The target is 5-carboxymethyl-2-hydroxymuconate isomerase from Alphaproteobacteria. The site lies mainly along two of its helices and a loop that follows the first, and the binder is a helical miniprotein of 92 residues.

Target sequence: MPNVTIYAPESLLAQPDETYETFLGTCNALCVDLIRAEPDKVHVIFVATGRHAIGRPGYIEVKLRAGGHRTRELMGEFMDKLDAAFRTAFGADVRIRCFAYEGEHIFARN

Starting binder sequence: HSEAEERYERYRRERIRLLRAFVERHLGLLPPERREEILRALEEAERKGRGAIVYMLLAQEAKRSPEMRKAFRAFRREWLRIAREFAAEARR

In silico complex, binder last:
């Protein structure tokens, strides 16, 4: 963690490779710099969705470990930057949800 | 512990160094109103380790300027290479 999953319709994801590379570089850097993720624990993937949906075109879900430094204010800034990065890359609205879990409620295998 | 912290700090310093070099080399490609903002963000990143903010500002300019887009291509490649190398190093 953090695990960053970007859901968007295939039509929105039809972008040049450099768009994805720029966005991935931004997501990784935001995770490391703002929410202080270890570089090897950052996971960012895209999932194409069908065109038949209700709500904003994009959805970013972040699952992360709770921590004292990950305050409401910091997480707000993190989500604002993700929103800006998505808009820069894909030119569309996005819903963002971050779910922070206490460590004892996370079971993981690498 | 101290090895992991050292890797983390080395990763952040290397990215900040790359940002400084890129901004200084290509400052003339930035609109005048953006130069002050980006230089100020870079100074703050050097103090507080928020290189991500500078990268984002440069990515925005790369969308607006063909010359910046071209310059940013090689930089973006190096930015990702460093991230992948650090992830691979931590798994060894």

At the start, binder helix 1 lies near target Val32 and Pro39, helix 3 meets target Thr26, Asp33 and Lys81, and helix 4 stretches from target Glu18 to Asp40. All complexes here are computer models, and the binding outcomes are predicted from them rather than measured.

Each variant is made from and compared with the best design so far, called the reference. Residues belong to the binder unless identified as the target's.

## Variant 1

The changes are Tyr8Phe, Gln60Glu, Arg76Val and Phe86Tyr. In helix 1, Tyr8 hydrogen-bonds to the backbone of target Val32, and in helix 4, Arg76 forms salt bridges with target Glu18 and Glu21. Gln60 and Phe86 only graze the target.

The result is a predicted gain, and this variant becomes the reference. Phe8 lies against target Val32 and Arg36 through Pro39, Glu60 hydrogen-bonds to target Thr88, and Val76 and Tyr86 rest on target Glu21 and Pro39, respectively. Broader packing may outweigh the lost salt bridges, although no single change can be credited.

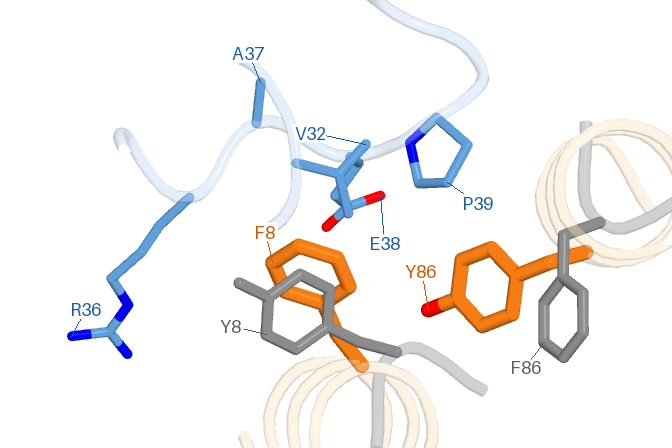
Tyr8Phe and Phe86Tyr beside target Val32 and Arg36 through Pro39, with old side chains gray, new ones orange and target residues blue. Here and below, any dashes link polar atoms that lie close in one sampled model; the text counts only contacts that most of the models share.

## Variant 2

Phe8Arg, Lys63Gly and Ala83Met come together. Phe8 covers the target loop, Lys63 touches target Thr88, and Ala83 skims target Asn28 and Pro39.

The predicted effect is negative. Arg8 forms a salt bridge with target Glu38 and Met83 reaches target Asn28, while Gly63 loses contact. The new ion pair may be a poor exchange for the ring's broad packing.

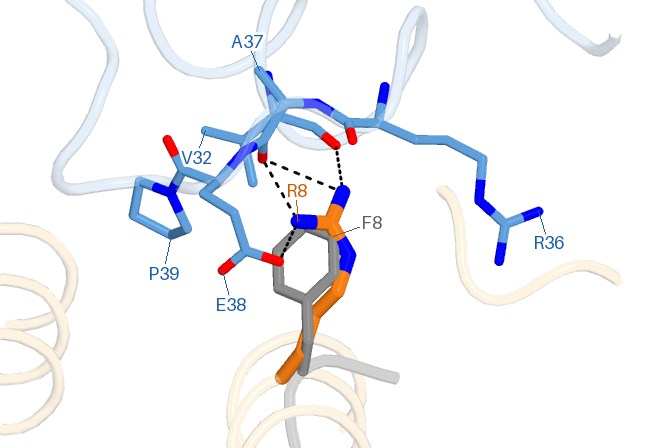
Phe8Arg with target Val32 and Arg36 through Pro39.

## Variant 3

This variant carries Arg12Ala, Leu80Arg and Ala87Lys. Arg12 hydrogen-bonds to the backbone of target Val32 and Asp33. In helix 4, Leu80 sits on target Leu24, Gly25 and Asn28, and Ala87 on target Pro39 and Asp40.

A large predicted loss follows. Lys87 keeps both partners, but Ala12 has none and Arg80 only brushes target Glu21. Lost hydrogen bonds and a charge ill suited to leucine's uncharged patch may both contribute.

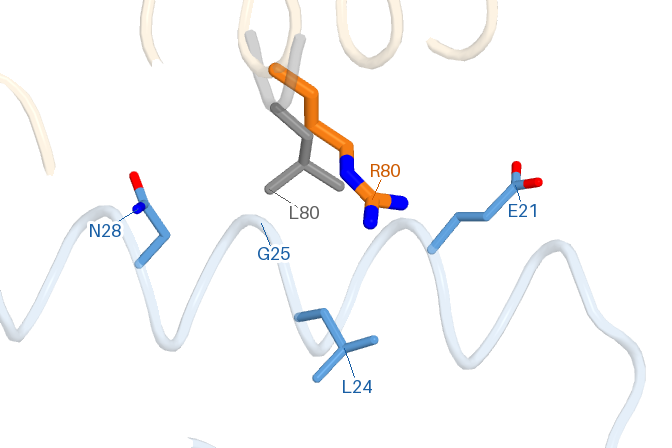
Leu80Arg with target Glu21, Leu24, Gly25 and Asn28.

## Variant 4

Gly49Ala, in the loop before helix 3, is paired with Ala90Gly in helix 4. The old residues scarcely reach target Asp33 and Asp40, respectively.

The pair gives a predicted loss. Ala49 remains marginal, Gly90 loses contact, and Arg12 drops its hydrogen bond to target Val32. These small shifts do not clearly explain the result.

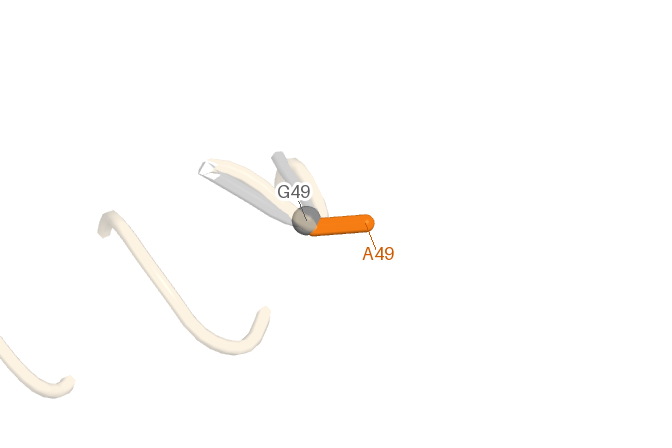
Gly49Ala, with no target residue near enough to draw.

## Variant 5

The changes are Arg12Val, Arg50Phe, Glu60Gln and Arg69Leu. Arg12 bonds to the target backbone, Glu60 to target Thr88, and Arg69 pairs with target Glu18. Loop residue Arg50 makes only glancing contacts.

The predicted effect is strongly negative. Phe50 settles against target Leu34 and Arg36, but the other three positions lose their polar interactions, which the added packing apparently cannot replace.

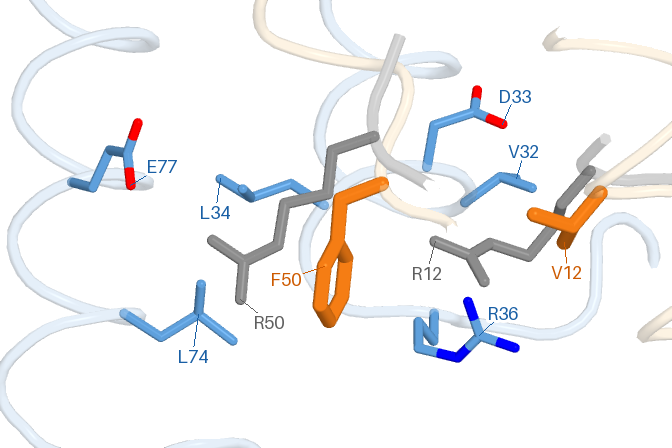
Arg50Phe and Arg12Val with target Val32, Asp33, Leu34, Arg36, Leu74 and Glu77.

## Variant 6

Ala52Lys and Tyr55Phe both fall in helix 3. Ala52 nestles against target Ala29 and Leu30. Tyr55 covers target Gly25, Thr26 and Ala29 and hydrogen-bonds to the backbone of target Thr22.

The predicted loss is large, and the binder cannot be placed reliably on the target. Lysine may crowd the space that held alanine, and phenylalanine lacks the hydrogen-bonding hydroxyl; either could be responsible.

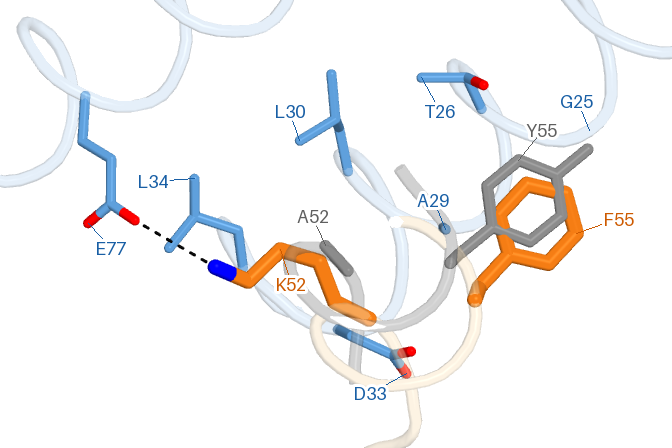
Ala52Lys and Tyr55Phe with target residues including Gly25, Thr26, Ala29 and Leu30.

## Variant 7

Ile53Leu and Val76Leu alter side chains that lean on target Lys81 and Glu21, respectively.

These conservative changes bring a large predicted loss. Both leucines keep those partners, but Arg77 loses its salt bridge to target Glu21, and Trp79 and Leu80 lose interactions with target Gly25. The bulkier Leu76 may displace helix 4.

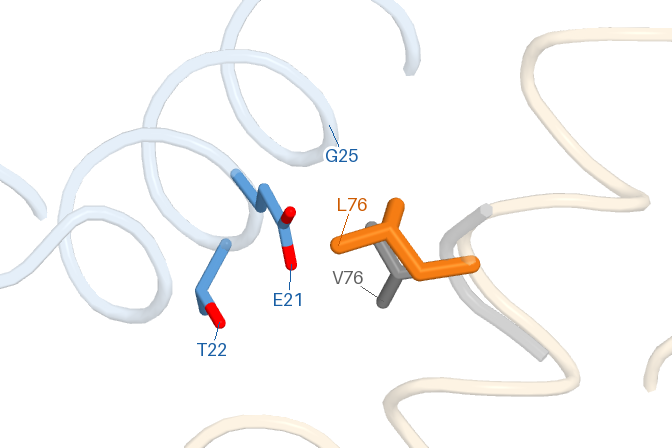
Val76Leu with target Glu21, Thr22 and Gly25.

## Variant 8

This variant combines Arg50Lys, Ala52Asp and Glu85Asp. Arg50 lies loosely beside target Asp33, Ala52 contacts target Ala29 and Leu30, and Glu85 has no lasting partner.

The predicted effect is positive, and all three changes enter the reference. Asp52 stays on target Ala29 and forms a salt bridge with target Lys81, despite nearby target Glu77. Lys50 and the Gly51 backbone engage target Asp33, while Asp85 remains free. The new charge pair is a plausible cause, though it is not tested alone.

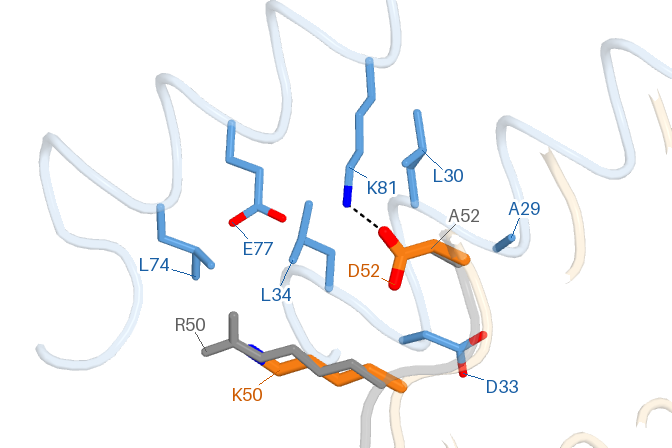
Ala52Asp and Arg50Lys with target residues including Ala29, Asp33, Glu77 and Lys81.

## Variant 9

The changes are Tyr11Phe, Arg15Glu, Ile53Val and Tyr86His. In helix 1, Tyr11 touches target Val32 and Pro39, and Arg15 bonds to target Asn28 and Asp33. Ile53 grazes target Lys81, and Tyr86 rests on target Pro39.

Together they produce a large predicted loss. Glu15 faces the like charge of target Asp33, Phe11 retains only target Pro39, His86 disengages, and Val53 stays marginal. Repulsion and thinner packing probably act together.

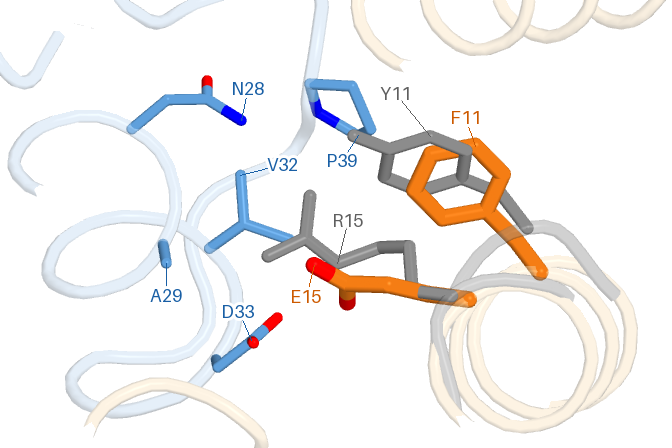
Arg15Glu and Tyr11Phe with target Asn28, Ala29, Val32, Asp33 and Pro39.

## Variant 10

Phe8Val accompanies Met56His and Ala83Val. Phe8 spans the target loop, Met56 in helix 3 contacts target Thr26 and Lys81, and Ala83 is peripheral.

The predicted effect is sharply negative. Val8 reaches only target Pro39, His56 holds no contact, and Val83 adds little. Losing nonpolar packing in two places is the likely cost.

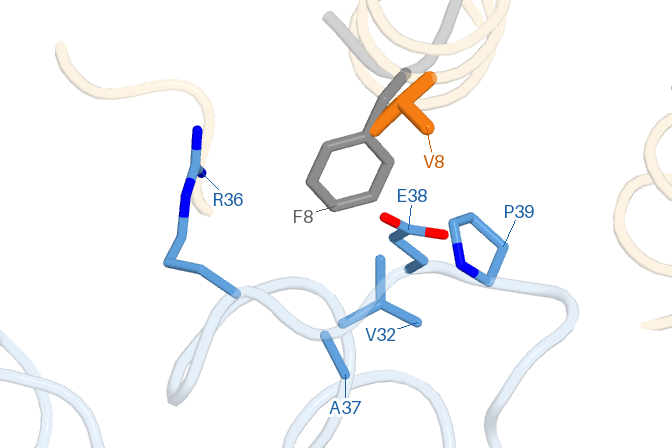
Phe8Val with target Val32 and Arg36 through Pro39.

## Variant 11

His1Met changes the binder's free tip, and Ile53Glu changes a helix 3 residue that only brushes target Lys81.

A predicted gain makes this the new reference. Glu53 forms a salt bridge with target Lys81, and Asp52 adds contact with target Leu34. Since Met1 stays off the target, the second acid beside that lysine is the likelier explanation.

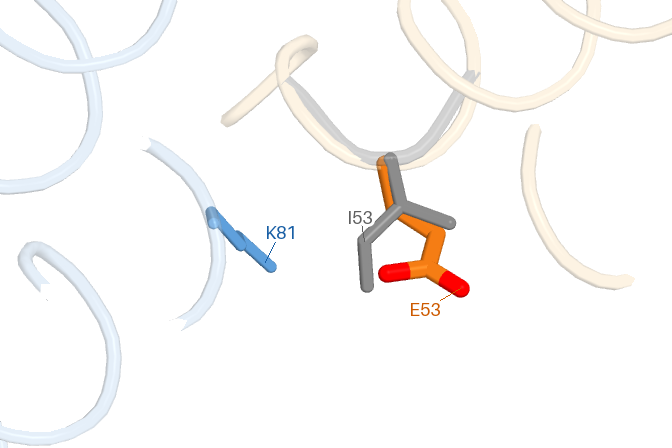
Ile53Glu with target Lys81.

## Variant 12

This variant carries Phe8Tyr, Glu9Arg, Lys50Ala and Met68Leu. Phe8 lies on the target loop, Glu9 pairs with target Arg36, Lys50 touches target Asp33, and Met68 has no partner.

Predicted binding is essentially unchanged, so the reference stays. Tyr8 hydrogen-bonds to the backbone of target Arg36 and Ala37, Ala50 still touches target Asp33, and Arg9 and Leu68 are unengaged. New hydrogen bonds may offset the lost salt bridge.

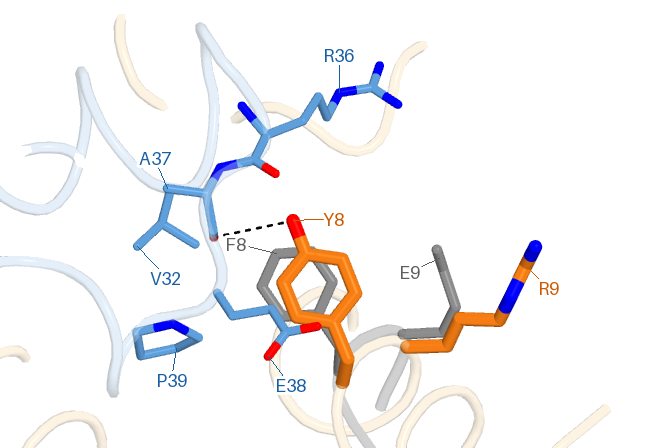
Phe8Tyr and Glu9Arg with target Val32 and Arg36 through Pro39.

## Variant 13

The changes are Gly51Ile, Tyr55Trp and Ala87Arg. The Gly51 backbone bonds to target Asp33, Tyr55 bonds to the backbone of target Thr22, and Ala87 touches target Asp40.

The outcome is a large predicted loss. Ile51 contacts target Asp33 without the hydrogen bond, Trp55 bonds to target Thr26 instead, and Arg87 stays on target Asp40. Added bulk may disturb the close seating of helix 3.

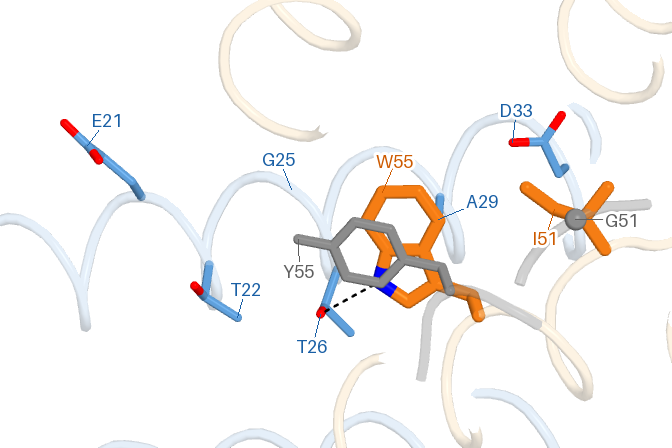
Tyr55Trp and Gly51Ile with target residues including Thr22, Thr26, Ala29 and Asp33.

## Variant 14

Asp52Arg and Ala59Asn alter helix 3. Asp52 sits among target Ala29, Asp33 and Leu34 and pairs with target Lys81, while Ala59 skims target Thr22.

The predicted effect is strongly negative, with no dependable model of the complex. As with lysine earlier, a long cation at position 52 may fit poorly and repel target Lys81, though Asn59 could contribute.

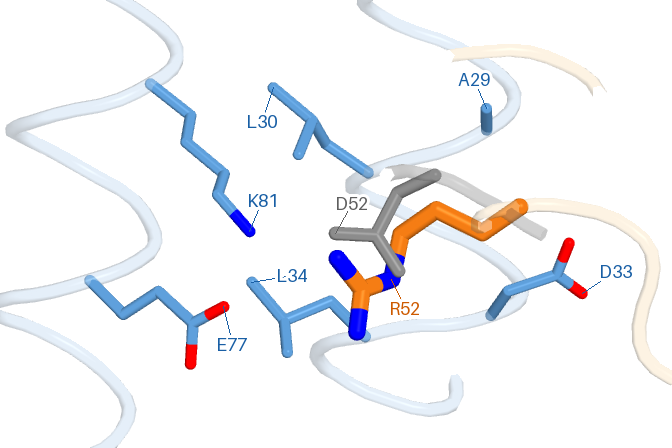
Asp52Arg with target Ala29, Leu30, Asp33, Leu34, Glu77 and Lys81.

## Variant 15

Phe8Arg, Arg15Leu, Lys50Ser and Tyr86Ala are combined. Both aromatic residues contact target Pro39, while Arg15 and Lys50 meet target Asp33.

A large loss is predicted. Arg8 pairs with target Glu38 and Ser50 bonds to the backbone of target Asp33, but Leu15 and Ala86 hardly reach the surface. Polar contacts again seem unable to replace aromatic packing.

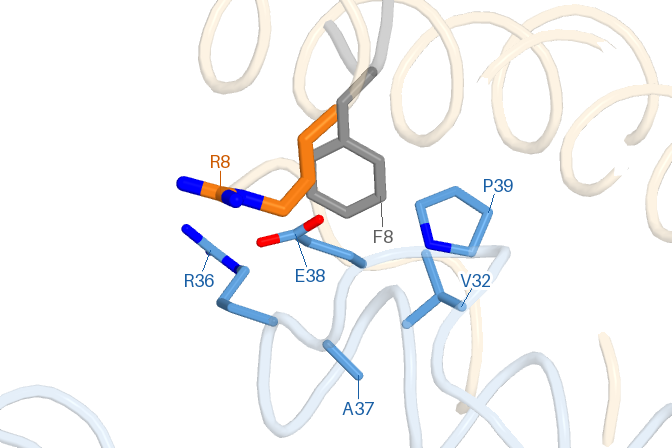
Phe8Arg beside target Val32 and Arg36 through Pro39.

## Variant 16

Lys50His and Glu53Lys replace residues that contact target Asp33 and form a salt bridge with target Lys81, respectively.

The predicted effect is negative. His50 adds contact with target Leu34, but Lys53 cannot keep the salt bridge, and Gly51 loses its hydrogen bond. This supports the inference that position 53 prefers an acid.

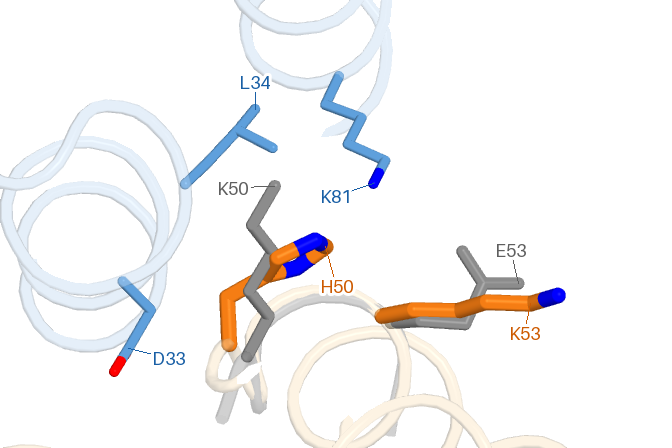
Lys50His and Glu53Lys with target Asp33, Leu34 and Lys81.

## Variant 17

The changes are Arg12Lys, Arg15Lys, Tyr55Trp and Tyr86Trp. Both arginines lie against target Val32, Tyr55 bonds to target Thr22, and Tyr86 touches target Pro39.

Although charge and aromatic character are preserved, the predicted loss is large. Lys15 keeps its polar bonds, but neither lysine packs against target Val32. Trp55 again switches to target Thr26, and Trp86 loses contact. Side-chain shape appears to matter as well as chemical class.

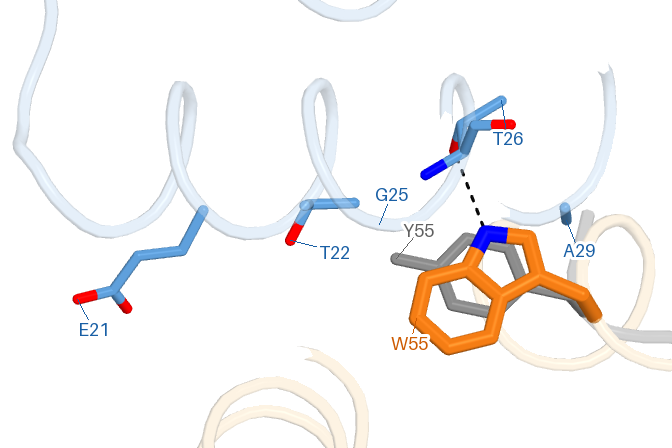
Tyr55Trp with target Glu21, Thr22, Gly25, Thr26 and Ala29.

## Variant 18

This variant carries Gly49Lys, Tyr55Leu, Arg77Glu and Leu80Tyr. Tyr55 covers target Gly25, Thr26 and Ala29, Arg77 pairs with target Glu21, and Gly49 and Leu80 make faint contacts.

The predicted effect is heavily negative. Tyr80 bonds to the backbone of target Leu24 and Gly25, but Leu55 and Lys49 scarcely touch the target, and binder Glu77 has no partner. Losing both the flat ring and the salt bridge probably outweighs the new bonds.

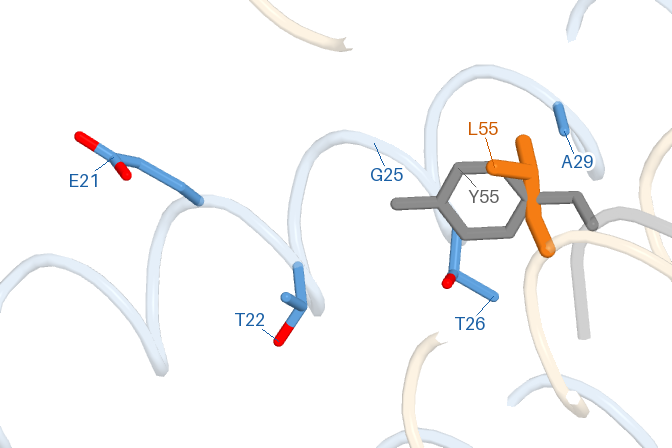
Tyr55Leu with target Glu21, Thr22, Gly25, Thr26 and Ala29.

## Variant 19

Arg15Ala is paired with Gly49Trp. Arg15 engages target Asn28, Val32 and Asp33, whereas Gly49 just grazes target Asp33.

The predicted effect is neutral, and the reference is retained. Ala15 loses all those contacts, while the backbones of Lys48 and Trp49 hydrogen-bond to target Arg36. Either the loop compensates, or Arg15 matters less than its contacts suggest.

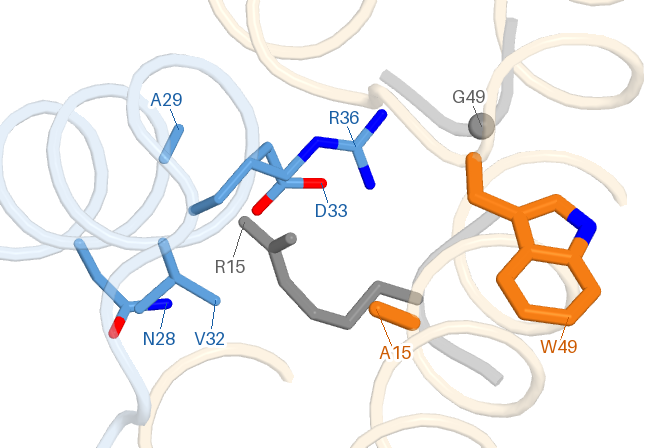
Arg15Ala and Gly49Trp with target Asn28, Ala29, Val32, Asp33 and Arg36.

## The resulting design

Variant 11 is the best design overall, with a large predicted gain over the start and a confidently modeled interface. It carries His1Met, Tyr8Phe, Arg50Lys, Ala52Asp, Ile53Glu, Gln60Glu, Arg76Val, Glu85Asp and Phe86Tyr.

Final binder sequence: MSEAEERFERYRRERIRLLRAFVERHLGLLPPERREEILRALEEAERKGKGDEVYMLLAEEAKRSPEMRKAFRAFVREWLRIARDYAAEARR

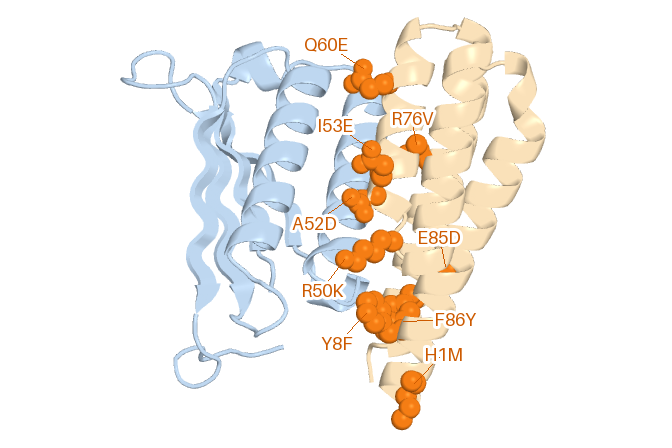
The final complex, with the target pale blue, the binder pale orange and side chains that differ from the start as orange spheres.

Because changes come in groups, each positional preference is an inference. In helix 3, the predictions favor acids at positions 52 and 53 facing target Lys81, glycine at 51 beside target Asp33, tyrosine at 55 over target Gly25, Thr26 and Ala29, and methionine at 56. Around target Pro39, they favor phenylalanine or tyrosine at 8, with tyrosines at 11 and 86. In helix 4, they favor a compact valine at 76 and arginines at 69 and 77 near target Glu18 and Glu21. Trp79 also lies across this target helix, but is never varied.

The predictions disfavor positive charge at 52 or 53, an acid at 15 opposite target Asp33, extra bulk at 51, removal of the ring at 8, and every tested replacement of Tyr55.